The target is a Pseudomonas transmembrane protein, or possibly one domain of it, with the sequence: MLSFVEGSGCTFIRNGSEYPAGEARAHLQKKLDYLERKDLVASSEDFIERAATRSSLSGKSYQVRCAGRTRDSAGWLNQELRRLRQAP

The starting design is a 91-residue minibinder: SGEDERRLAEMREHLRQIREVLRALHDGKITIEQAEAALKAIFARFLSVADRVTPESAAQVQVLLRQLDAAEDAFLVLKGEVEARNRARNQ

On the target, the site spans a helical face (E23, H27, K30, K31, Y34, R37 and K38), strand and loop residues R14 to Y19, and a loop around L57. Helix 3 of the binder supplies most of the starting contacts, while L39, K40 and F43 of helix 2 lie against target L57. All structures are predicted, and every binding outcome is computed from them rather than measured.

The first candidate carries D69N in helix 3, where the aspartate hydrogen bonds to target N15 and Y19 and, through its backbone, to R14. Due to D69N, the predicted interaction is reinforced, and this variant becomes the running best. Asparagine keeps those bonds and adds one to the backbone of target R14, although a few contacts shift elsewhere. The likely advantage is that an amide can donate a hydrogen bond, which a carboxylate cannot.

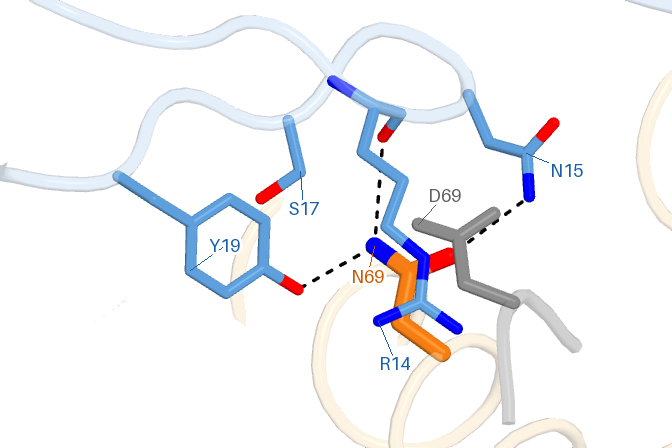
D69N is shown with the old side chain in gray, the new one in orange, and target R14, N15, S17 and Y19 in blue. Only one of the repeated predictions is pictured each time, with dashes for its possible hydrogen bonds; the description keeps to bonds found in a majority of the models.

N69Y replaces that asparagine, with its bonds to target R14, N15 and Y19, by tyrosine. Our model suggests that N69Y greatly hinders recognition of the target. No reliable binding arrangement emerges, possibly because the ring is too large for this polar niche.

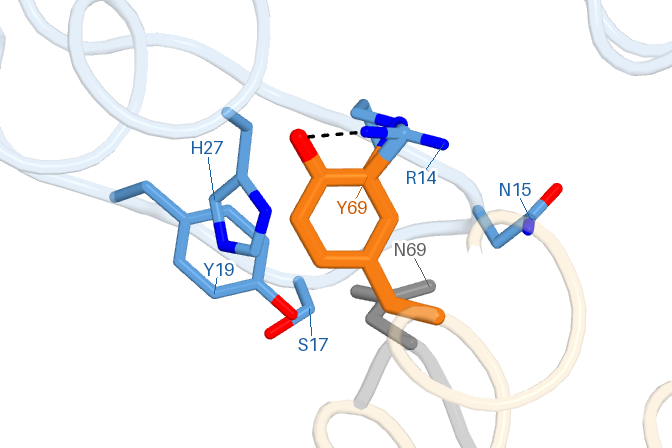
N69Y is shown with target R14, N15, S17, Y19 and H27.

L65F alters a helix 3 leucine that rests against target S17. The modelled interaction of the L65F variant loses strength against the running best. Phenylalanine reaches target N15 as well as S17, but binder Q62 loses a hydrogen bond to the backbone of target G16. The extra bulk may disturb the neighboring polar contacts.

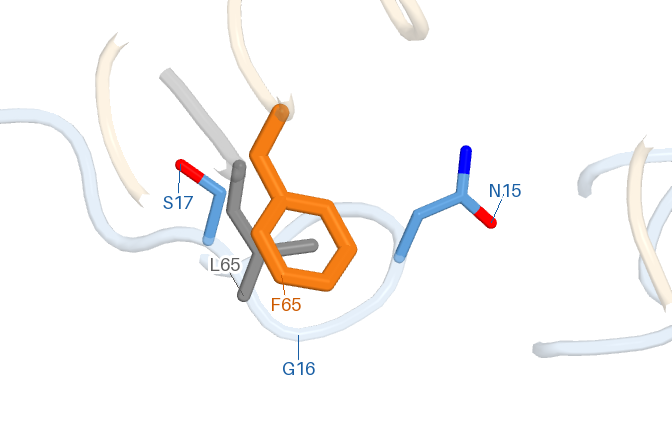
L65F appears beside target N15, G16 and S17.

R66V and E72Q are combined in helix 3. Binder R66 forms a salt bridge with target E23, bonds to the E18 backbone and touches Y19; binder E72 forms a salt bridge with target R14, bonds to S55 and touches L57. With both substitutions, the binder is expected to bind far less tightly. It cannot be placed with confidence. Removing the charges needed for both salt bridges is a plausible cause, but their effects cannot be separated.

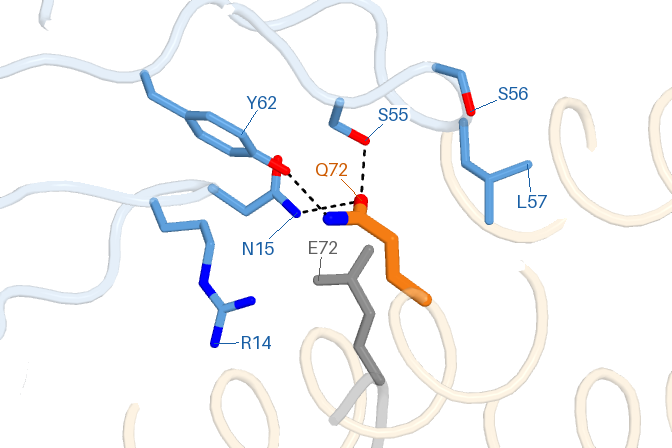
E72Q is drawn with target R14, N15, S55, S56, L57 and Y62.

F43R places arginine in helix 2, where phenylalanine contacts target L57. The F43R variant is predicted to lose much of its affinity for the target. Its bound position is uncertain, but a charged group probably suits the hydrophobic cluster around target L57 poorly.

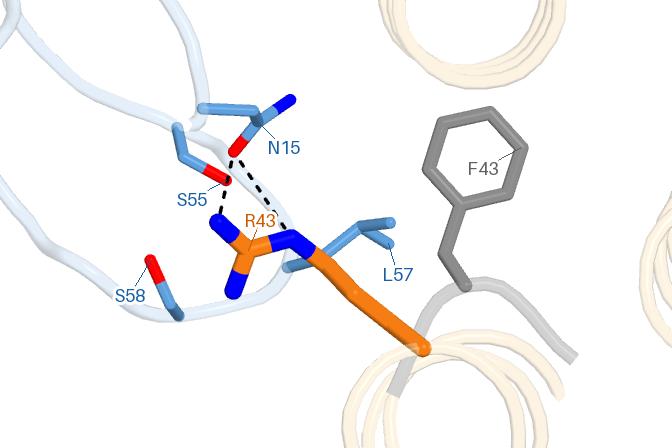
F43R is shown with target N15, S55, L57 and S58.

K79M changes a helix 3 lysine that only grazes target Y34. Once this substitution is made, binding is expected to increase relative to the running best, and K79M is carried forward with D69N. Methionine settles against target Y34, suggesting that a flexible, uncharged side chain makes better use of the aromatic surface. Elsewhere, binder L47 loses its packing against target K60.

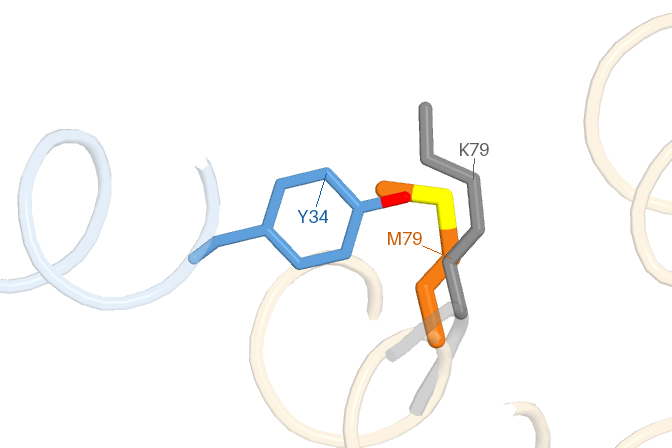
K79M appears beside target Y34.

K40Y and N69L together alter a helix 2 lysine lying against target L57 and the asparagine bonded to target R14, N15 and Y19. Due to this pair, the computed interaction is severely undermined. No dependable complex is obtained. Leucine cannot make the side-chain hydrogen bonds of asparagine, which may explain the loss, although K40Y could contribute.

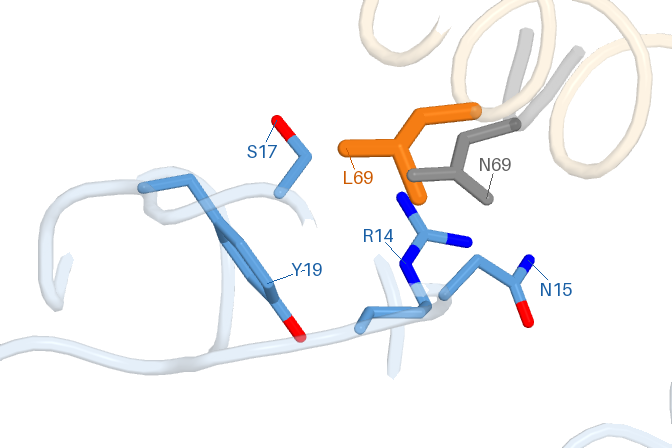
N69L is drawn with target R14, N15, S17 and Y19.

E72M and E83R replace two helix 3 glutamates. Binder E72 engages target R14 and the S55 to L57 loop, while binder E83 hydrogen bonds to target Y34 and forms a salt bridge with K38. Our model suggests that the combination strongly hinders recognition of the target. The new contacts are unresolved. Methionine has no charge to offer target R14, and arginine may repel target K38, so either could be responsible.

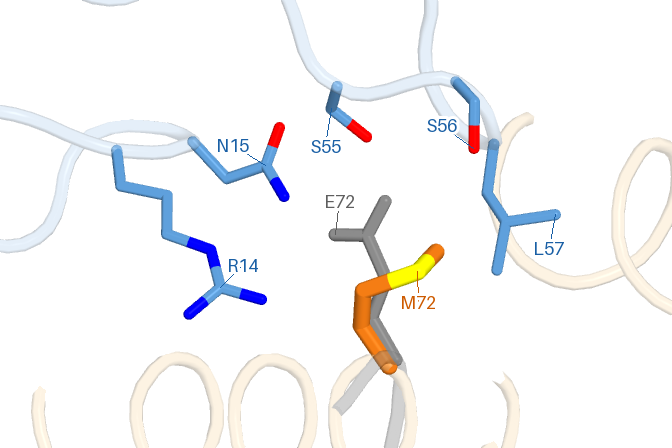
E72M, laid onto the earlier design's pose, is shown with target R14, N15, S55, S56 and L57.

M79R exchanges the methionine resting on target Y34 for arginine. The predicted interaction of this variant loses strength against the running best. Arginine makes no lasting contact with the target. Both lysine and arginine thus fare worse than methionine here, perhaps because a positive side chain prefers solvent to a target helix already rich in basic residues.

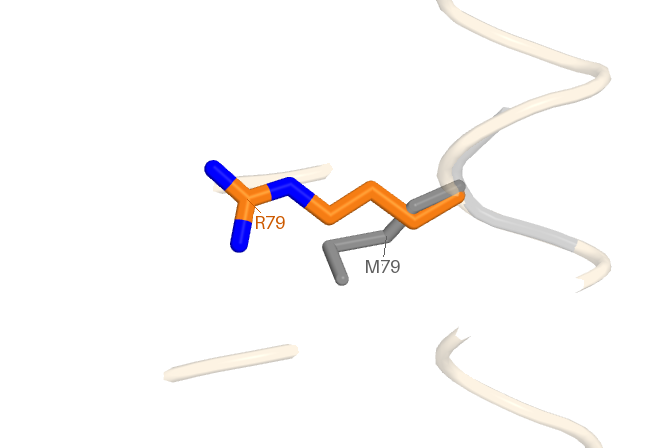
M79R is shown with the old binder laid onto the new pose and no target residue close enough to draw.

E72L and G80Y change the glutamate paired with target R14 and a helix 3 glycine that skims target Y34 and R37. With these substitutions, the binder is expected to bind much less tightly. The model finds no convincing placement. Loss of the salt bridge, crowding by the added tyrosine, or both may be at work.

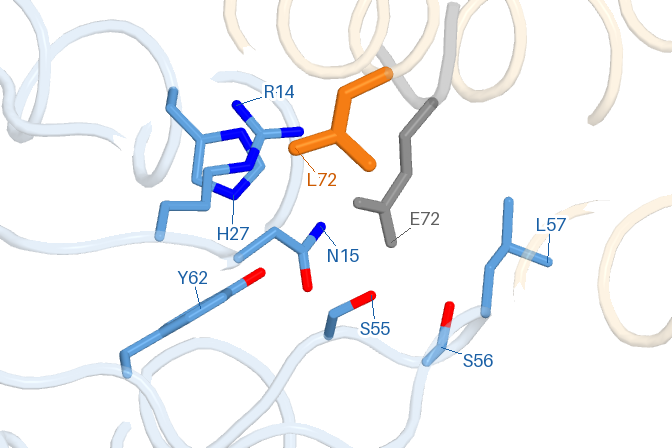
E72L, laid onto the earlier design's pose, appears with target R14, N15, H27, S55, S56, L57 and Y62.

E72W and E83T again replace the glutamates that pair with target R14 and K38, respectively. The variant is predicted to suffer a large loss of affinity, and its binding geometry is unsettled. Each candidate so far that removes the charge at binder position 72 fares similarly. This points to a need for an acid there, though each also carries a second substitution.

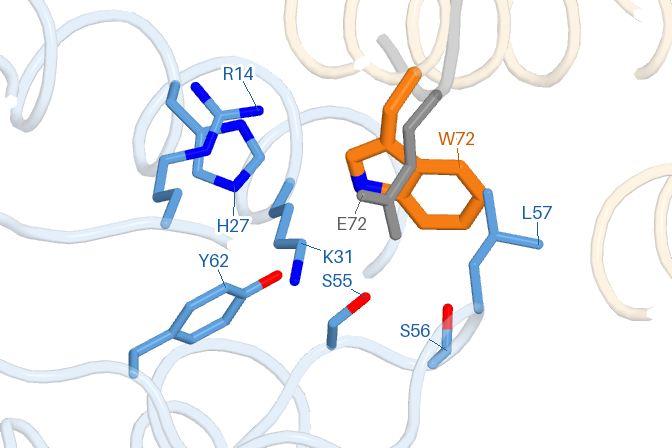
E72W is drawn with target R14, H27, K31, S55, S56, L57 and Y62.

L47S in helix 2 accompanies D73L in helix 3. Binder L47 lightly brushes target N15, S58 and K60, whereas binder D73 forms a salt bridge with target R14 and a hydrogen bond with H27. Once both are replaced, binding is expected to decrease sharply relative to the running best. The serine only grazes target K60, and the new leucine touches target K30 in place of the aspartate's partners. Target R14 also loses its salt bridge with binder E72 and its bond to the backbone of binder N69. Disruption of this network is the likeliest explanation, although D73L is not tested alone.

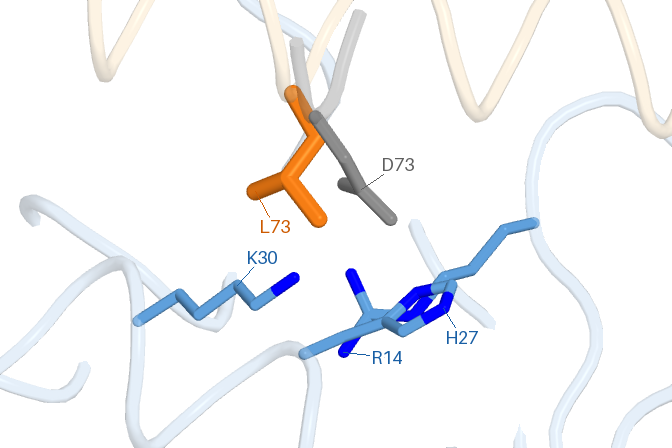
D73L is shown with target R14, H27 and K30.

L76I and E83D both lie in helix 3, where L76 contacts target K30, K31 and Y34, and E83 engages target Y34 and K38. Due to these substitutions, the modelled interaction is reinforced, and both join the running best. Isoleucine stays against target K30 and K31, and aspartate keeps the Y34 hydrogen bond and K38 salt bridge. Both give up packing against Y34, while binder V77 gains contact with target K30. The helix may seat more comfortably, but the contacts neither clearly explain the gain nor assign it to one substitution.

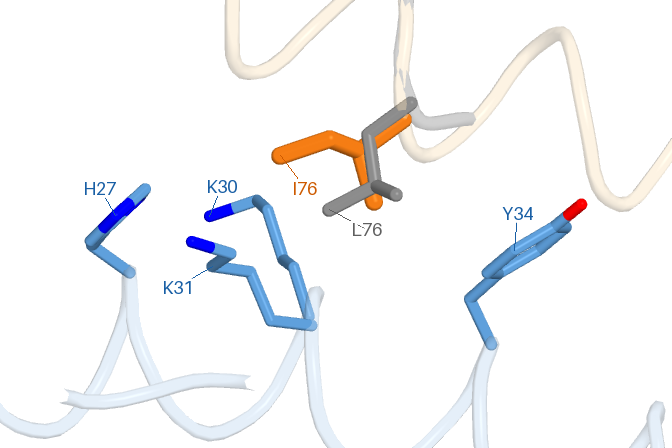
L76I appears with target H27, K30, K31 and Y34.

E72D shortens the acidic side chain that pairs with target R14, bonds to S55 and touches L57. Our model suggests that E72D hinders recognition of the target. Aspartate retains the salt bridge and the L57 contact but loses the S55 hydrogen bond. Reach therefore appears to matter even when charge is preserved.

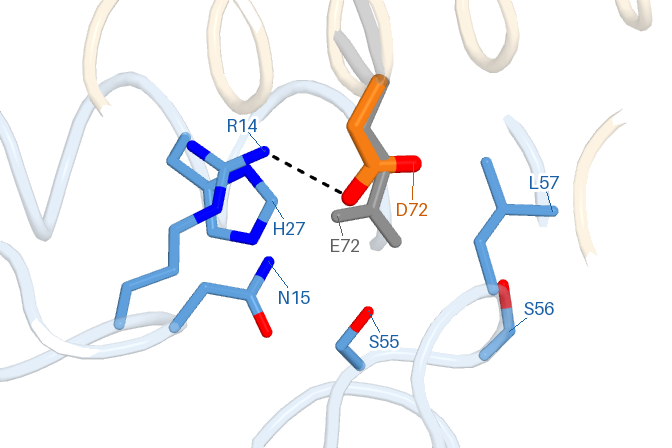
E72D is drawn with target R14, N15, H27, S55, S56 and L57.

K40G and L65N alter the lysine against target L57 and a leucine now in only marginal contact with target N15, G16, S17 and Y19. The computed interaction of this variant loses strength against the running best. Glycine scarcely reaches target L57, and the new asparagine remains peripheral, though binder N69 gains a hydrogen bond to target R14. Reduced packing or the low helix propensity of glycine could account for the result, but a role for L65N is not excluded.

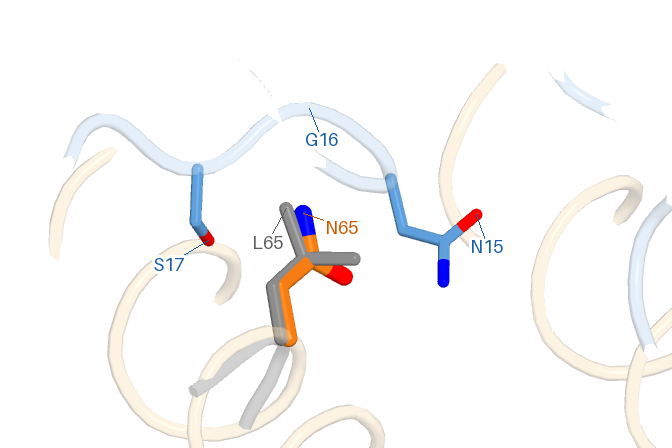
L65N is shown beside target N15, G16 and S17.

A9R and H26F change two helix 1 residues, neither in steady contact with the target. With this pair, the binder is expected to bind about as tightly, and the running best is unchanged. Neither new side chain engages the target, consistent with both positions lying outside the interface.

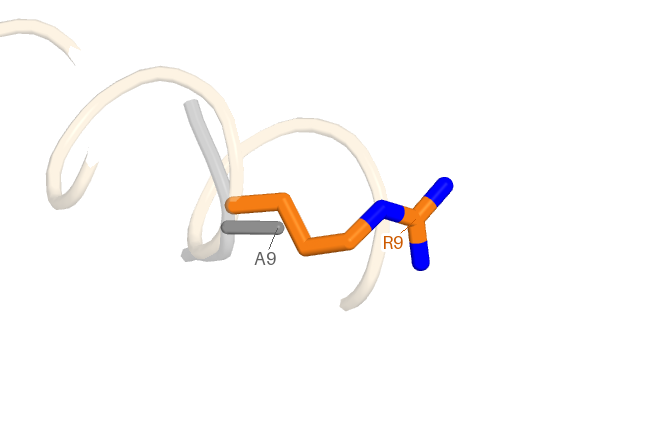
A9R is shown with no target residue close enough to draw.

The best design overall carries D69N, L76I, K79M and E83D. It has a confidently modelled interface and is predicted to bind far better than the starting design. Its sequence is: SGEDERRLAEMREHLRQIREVLRALHDGKITIEQAEAALKAIFARFLSVADRVTPESAAQVQVLLRQLNAAEDAFIVLMGEVDARNRARNQ

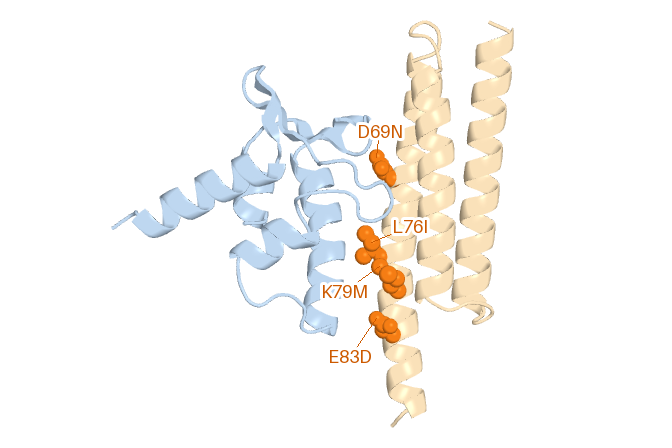
The final complex shows the target in pale blue, the binder in pale orange, and side chains that differ from the start as orange spheres.

Against this target, the predictions favor a polar network centered on target R14. Binder position 69 does best as asparagine, a compact hydrogen bond donor and acceptor. Glutamate at 72 pairs with target R14 while also reaching S55, and aspartate at 73 links target R14 and H27. Binder Q62 and R66 extend the polar contacts to target G16, S17, E18 and E23.

Around this center, the predictions favor nonpolar packing: binder L39, K40, F43 and F75 around target L57, binder I76 and V77 against the target helix near K30, and methionine at 79 against target Y34. An acid at binder position 83 complements target K38, with aspartate preferred when accompanied by I76. The predictions argue against aromatic bulk at binder positions 65 and 69, positive charge at 43 and 79, and a shorter acid at 72. On the less direct evidence of paired substitutions, they also disfavor glycine at 40 and removal of the charges at 66, 72 and 73.